Interviewer: The starting design is an 81-residue minibinder against a YqcC family protein from Luteimonas gilva, possibly a single domain of it.

The target: MVLPRCADNQGRAMSGLHERALASADAIETELRRIGAWRDEPLPEGAYGFRKAFAADTMAFEEWLQFVLLPRVREIVATGGAFPPRSQVGTYAIRNLDGREDCERLIGLLCEFDYLFASA

The starting binder: MNKEALLILKRKAKYMDLDTAIEKVFFFLRAQGVENPREELRKVVREFARRYGDLERAMRIFEEVMEEVEDIDYDPKKEFS

Structure prediction before any mutation:
């Protein structure tokens, strides 16, 4: 009955989903860097006061990936936490990035990210 | 017919099983506040299948997905967003 305790890092095994989500996060970062979308400087603190989904009111979609999504995924992995039951990040990527040739691989990676959180 | 939903279905079907892609488009339509998301999705899946696939198979998968997920208490705030 006691539910599995996903790892912090002390003697507990990470689930296969945590491993796959981390690998996906790493691939997404690599692609953001390759296309020149990765920022070296931090966002202004006010950017984190967003009220719209995907922080659409305060940052670009690529900035949301870098500064909100990837840290959240990595935090969940590091703490052995539970992921959301579903993901629409690739859906929003299609809405925001379709038509930008330099983003075709990024869109694909984000659709694959969404698929991690599907049944079966 | 919702062209954005069709684009999303087309793109996602390259990366996941069709039933999963249809499910994600359904929840996208619900999040958008579409008046009748089941019927809008039906139109989208029919058009997708006409362009890219087997209509009979696609519509059967659509019905199976609806039976599984139509009544789920969906809260998009519990997703990455």

How does it sit?

Designer: The binder's first helix lays L7, I8 and Y15 along the target's helical surface, from T91 and I94 to C111, while its R11 and K12 pair with acidic side chains. Its second helix runs past the target's R86 to R95, and its tail tucks F80 into a largely hydrophobic pocket. All structures and binding outcomes here are predictions from modelling, not measurements.

Interviewer: Each round changes the template, the best design so far. What does K77L do?

Designer: Computed binding drops sharply. The binder's K77, in the tail, has no lasting contact with the target, yet with leucine the model cannot place the binder reliably. The contacts don't explain this, and the starting design remains the template.

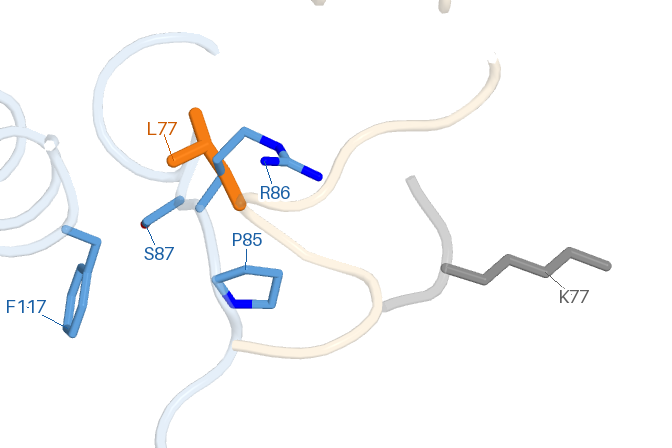
K77L overlaid on the template's pose near the target's P85, R86, S87 and F117, with the old side chain gray, the new one orange and target residues blue. Dashes in these pictures mark polar contacts in a single prediction; a bond that most other predictions lack is treated as absent in the text.

Interviewer: What about L7P+Y15H?

Designer: The pair is strongly disfavored by the calculation. In the first helix, L7 rests against the target's I94 and D98, and Y15 covers its G108, C111 and E112. The variant has no dependable pose. Proline can disrupt a helix and histidine offers less surface than tyrosine, so either could be responsible.

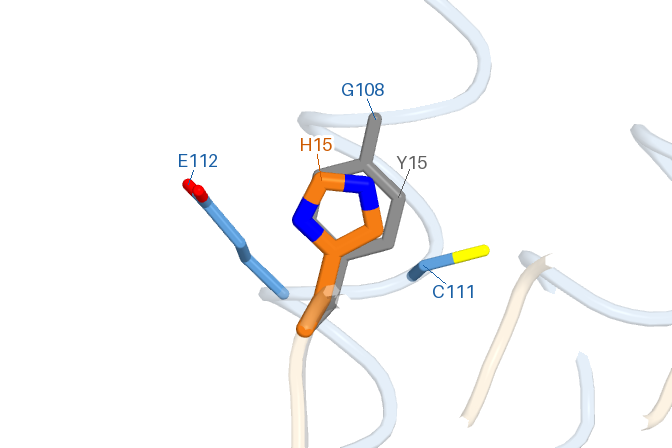
Y15H overlaid on the template's pose, beside the target's G108, C111 and E112.

Interviewer: And F27I+F28Y, in the second helix?

Designer: The modelled interface deteriorates badly. F27 leans on the target's R86, whereas isoleucine only grazes R86 and Q88. Tyrosine at 28 keeps phenylalanine's contacts with the target's T91 and R95. Reduced contact at 27 may matter, but the two changes cannot be separated.

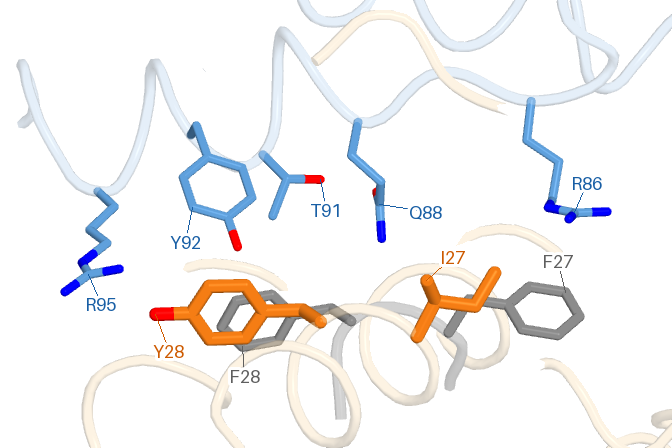
F27I+F28Y with the target's R86, Q88, T91, Y92 and R95.

Interviewer: What happens with F80W?

Designer: It is far inferior by the score. F80 sits among the target's L69, R72, V73, P84, V89, F113 and F117. Tryptophan keeps those, reaches W64 and hydrogen-bonds to S87. Elsewhere, the binder's E79 shifts from the target's R86 to P84, Y15 loses E112, and K24 loses its bond to the D114 backbone. Perhaps the larger ring unsettles this particular template, which stays as it is.

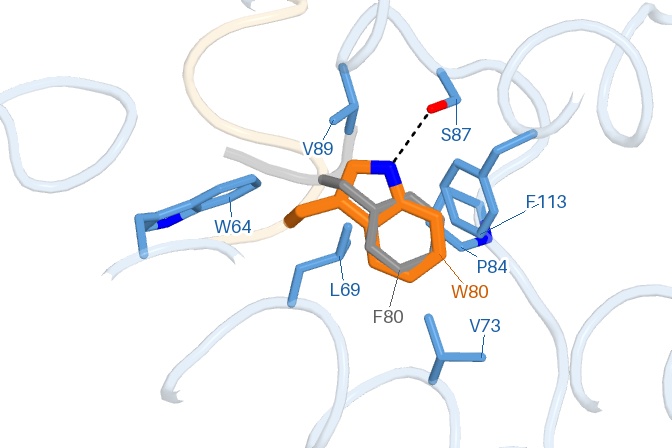
F80W among the target's W64, L69, V73, P84, S87, V89 and F113.

Interviewer: How does T20Y+F27Y fare?

Designer: It underperforms in silico by a wide margin. In the second helix, T20 lies against the target's Y115 and A118, and F27 against its R86. With both tyrosines, the binder's placement becomes uncertain. Crowding at position 20 is plausible, though that change is not isolated.

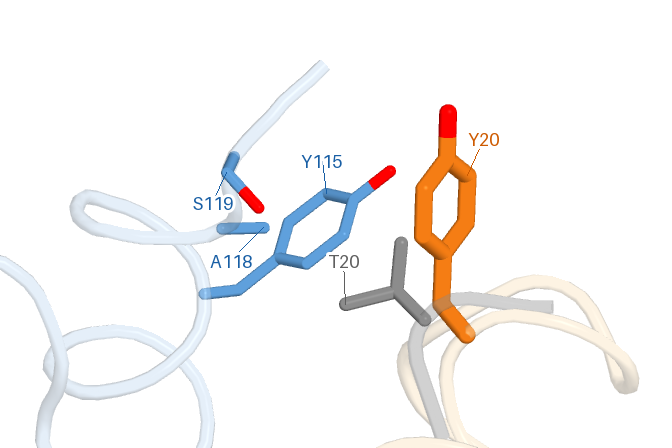
T20Y beside the target's Y115, A118 and S119.

Interviewer: What comes of K24H?

Designer: The modelled interface improves, and this becomes the template. Histidine, in the second helix, gives up lysine's hydrogen bonds to the backbone of the target's S87 and D114. It still touches D114 and keeps its own backbone bond to Q88. Meanwhile the binder's K12 and M16 gain the target's C111, and F80 gains I76. I infer that the shorter side chain lets neighboring parts settle closer.

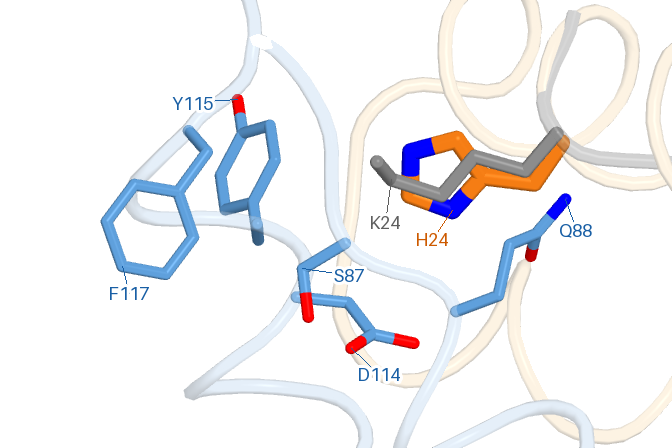
K24H with the target's S87, Q88, D114, Y115 and F117.

Interviewer: With H24 in place, what does M16L+S81G do?

Designer: Computed binding goes down steeply. M16, in the loop after the first helix, touches the target's C111 and Y115, while leucine reaches only Y115. Glycine at the binder's end keeps serine's backbone bond to the target's F54 but loses the packing there. The binder's D17 and H24 also lose hydrogen bonds to Y115 and Q88, respectively. Either change might be loosening the fit.

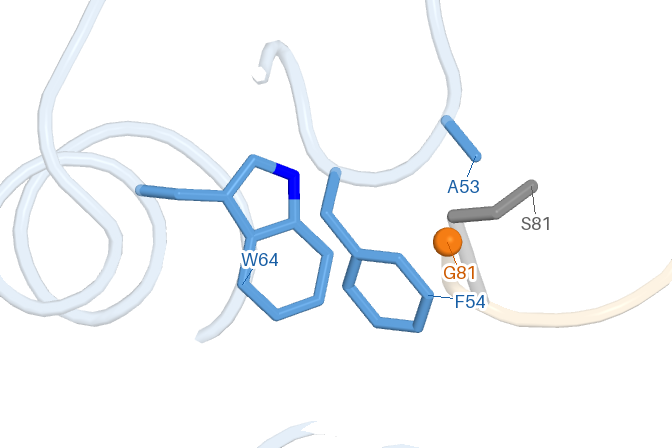
S81G near the target's A53, F54 and W64.

Interviewer: What about L7R alone?

Designer: The calculation heavily disfavors it. Leucine touches the target's I94 and D98, and although arginine could in principle pair with that aspartate, no reliable complex emerges. The likely lesson is that this helix position needs nonpolar contact with I94.

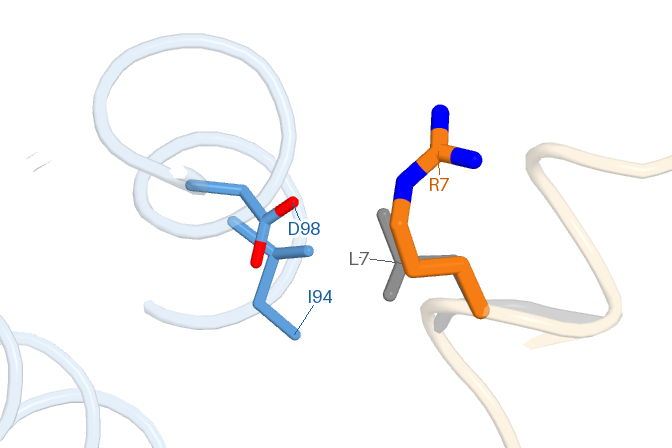
L7R overlaid on the template's pose, next to the target's I94 and D98.

Interviewer: And the charge reversal K78E?

Designer: Computed binding is essentially unchanged, so the template keeps K78. Both side chains merely brush the target's P84 and P85, which suggests that charge matters little at this tail position.

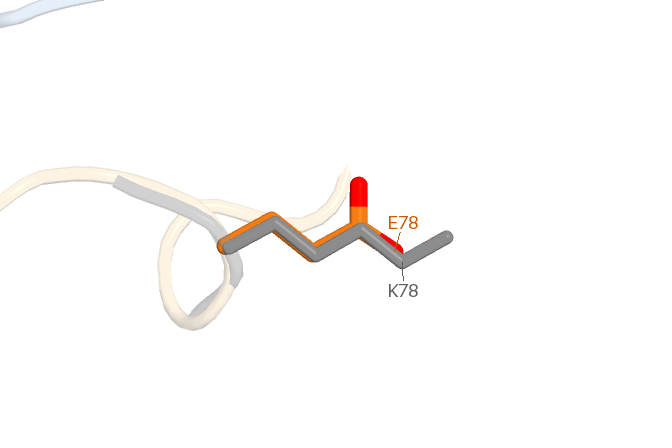
K78E, with no target residue close enough to be drawn.

Interviewer: Where does R11Y+Q32N come out?

Designer: About level by the score, and it is not carried forward. R11 forms salt bridges with the target's D98 and E104 and lies against I94 and I107. Tyrosine keeps that packing and hydrogen-bonds to both acids, while the binder's K14 picks up a salt bridge to E104, possibly compensating. At position 32, asparagine, like glutamine, only skims the target's R95.

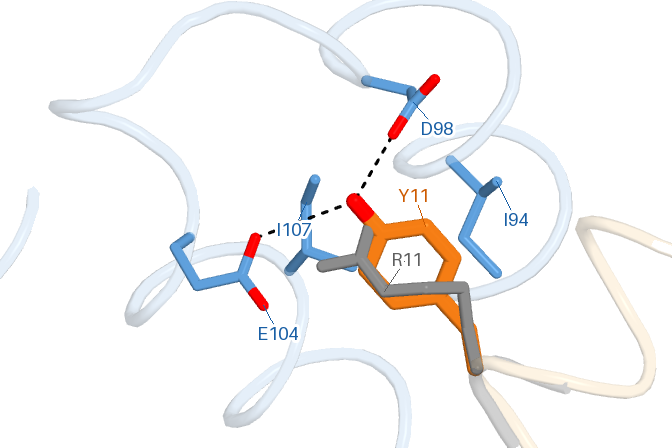
R11Y with the target's I94, D98, E104 and I107.

Interviewer: What does E23K+K78S give?

Designer: A large fall in computed binding. E23, in the second helix, has no persistent target contact and K78 has only faint ones, yet the variant finds no trustworthy pose. Lysine at 23 might repel the target's nearby R86, but the contacts don't establish a cause.

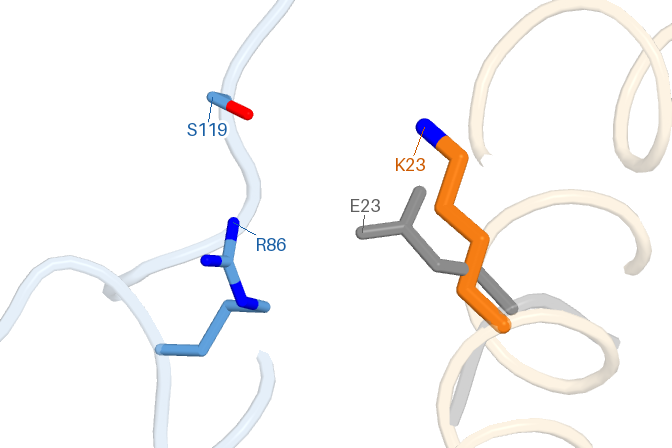
E23K overlaid on the template's pose, near the target's R86 and S119.

Interviewer: How about F80H?

Designer: It underperforms in silico. Histidine still meets the target's L69, P84, F113 and F117 and adds S87, but loses phenylalanine's contacts with R72, V73 and I76. A polar ring probably suits this oily pocket less well.

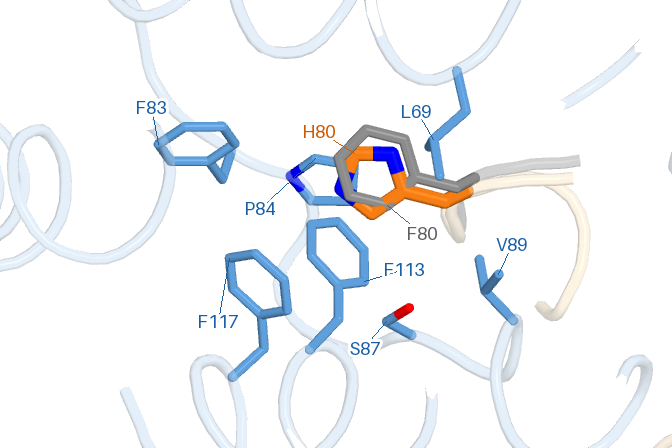
F80H among the target's L69, F83, P84, S87, V89, F113 and F117.

Interviewer: And Q32E+F80W?

Designer: This pair is superior by the score and becomes the template. Where the binder's Q32 hardly reaches the target's R95, glutamate forms a salt bridge. Tryptophan loses the target's I76 but adds W64, F83, V89 and a hydrogen bond to S87. The binder's E23 now pairs with the target's R86 and F28 gains Y92, while F27 slips away from R86.

Interviewer: How does that square with the earlier F80W round?

Designer: That design had neither H24 nor E32, so the surroundings seem to matter. The new salt bridges are a plausible source of the gain, but neither change can take the credit alone.

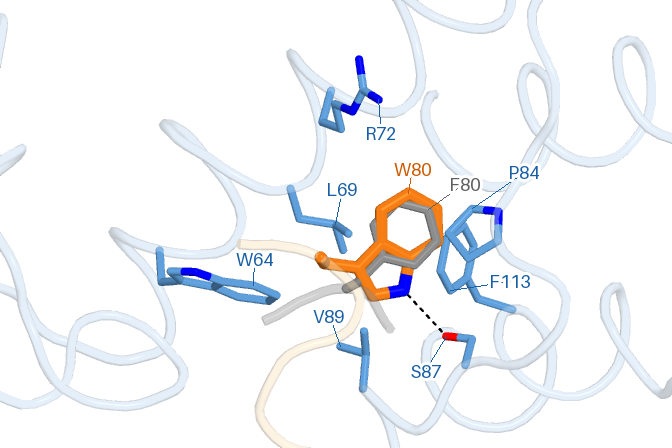
F80W among the target's W64, L69, R72, P84, S87, V89 and F113.

Interviewer: What does I8E do to this template?

Designer: The modelled interface deteriorates severely. I8, in the first helix, nestles against the target's T91 and I94, and with glutamate the model settles on no convincing arrangement. Burying a charge against that patch is probably costly.

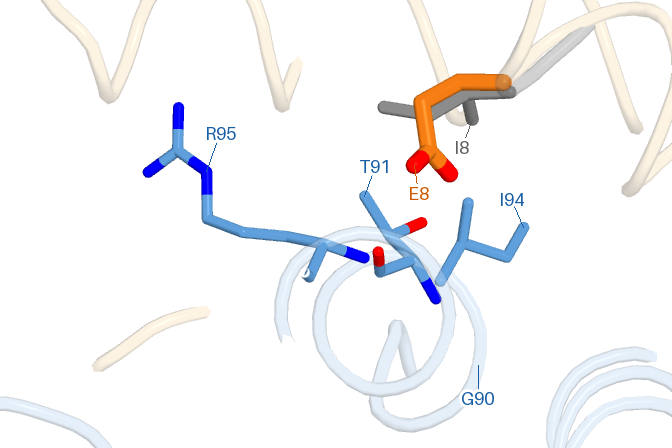
I8E overlaid on the template's pose, by the target's G90, T91, I94 and R95.

Interviewer: What about K77L in this setting?

Designer: Computed binding holds about steady, and the template keeps lysine. K77 now lies against the target's A53 and Y92. Leucine keeps both and adds F54, while the binder's K12 loses packing with T91. Here either side chain seems able to supply the nonpolar contact, so the first round's large loss appears to depend on context.

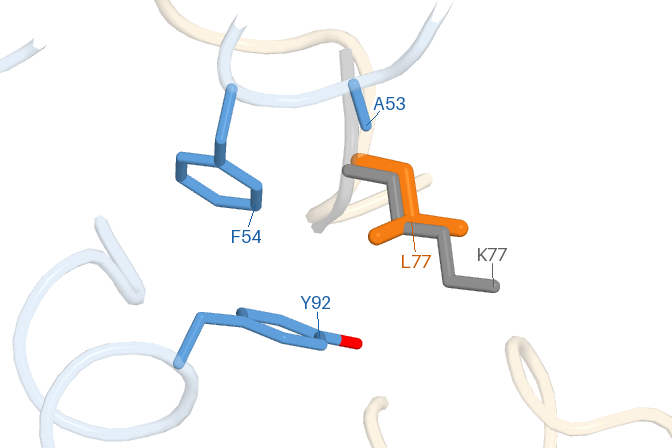
K77L with the target's A53, F54 and Y92.

Interviewer: And Y74W+E79Q, both in the tail?

Designer: The calculation has no real preference, so the template stands. Tryptophan retains Y74's contacts with the target's R86 and Q88 and adds S87. Glutamine trades E79's contact with the target's P84 for F54 and hydrogen bonds to the backbone of Q88 and V89. However, the binder's P76 loses Q88 and W80 loses V89, so gains and losses may cancel.

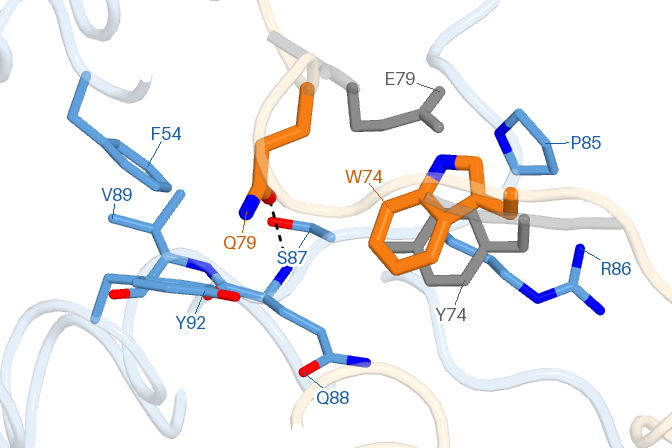
Y74W+E79Q with the target's F54, P85, R86, S87, Q88, V89 and Y92.

Interviewer: What happens with W80L?

Designer: It performs about the same in silico, and tryptophan stays. Leucine touches only the target's P84, S87 and F113, giving up the rest of the pocket and the hydrogen bond. The contacts don't explain why that costs so little, though it suggests this template does not depend on a full pocket.

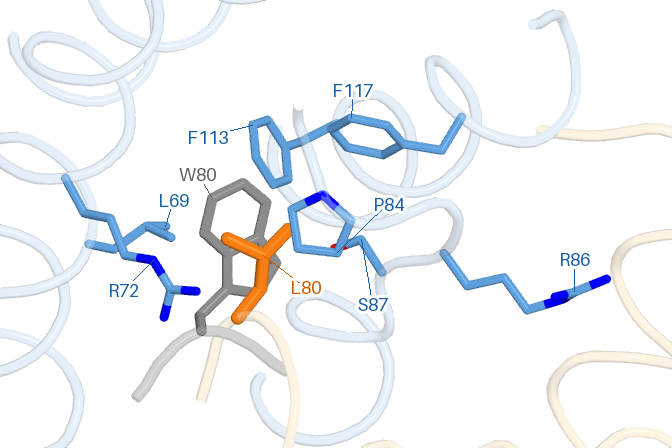
W80L among the target's L69, R72, P84, R86, S87, F113 and F117.

Interviewer: And F27D?

Designer: Computed binding goes down. F27 by now makes only glancing contact with the target's R86 and Q88, whereas aspartate forms a salt bridge with R86 and a hydrogen bond to Q88. Those bonds may not repay the cost of shedding water, or phenylalanine may support the binder's own structure, since aspartate is also a poor helix former.

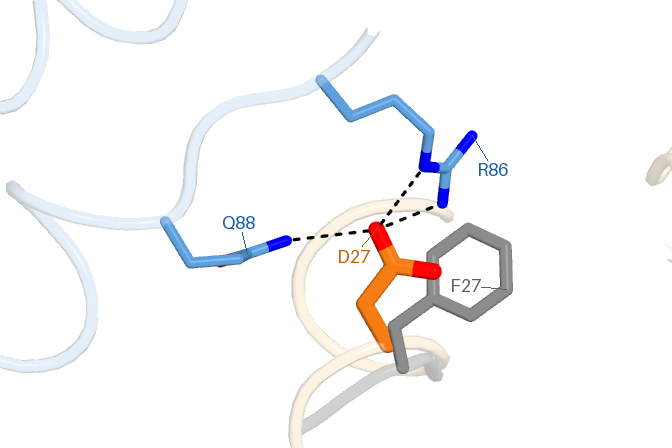
F27D beside the target's R86 and Q88.

Interviewer: Which design is best overall?

Designer: The one carrying K24H+Q32E+F80W. It is far superior to the start by the score, and its interface is predicted with confidence.

Its sequence: MNKEALLILKRKAKYMDLDTAIEHVFFFLRAEGVENPREELRKVVREFARRYGDLERAMRIFEEVMEEVEDIDYDPKKEWS

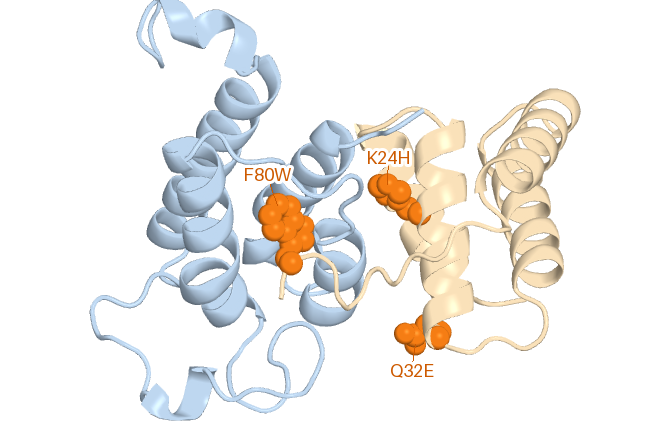
The whole final complex, with the target pale blue, the binder pale orange and the side chains that differ from the start as orange spheres.

Interviewer: What does this target want from a binder?

Designer: The predictions favor nonpolar side chains at binder positions 7 and 8, against the target's I94 and T91. Position 11 addresses the target's D98 and E104, with arginine or, in one paired change, tyrosine. The binder's K12, Y15 and M16 cover the target's stretch from C111 to Y115, though their individual worth is untested.

In the second helix, the calculation prefers histidine to lysine at 24 and phenylalanine to aspartate at 27. The best design also has glutamates at 23 and 32 facing the target's R86 and R95. Position 80 appears to want a hydrophobic side chain for the pocket around the target's P84 and F113, with the suitable size depending on the rest of the binder.

The predictions argue against arginine at 7, glutamate at 8 and histidine at 80. They also warn against judging a change by its added contacts, since a new salt bridge or a fuller pocket can accompany weaker computed binding.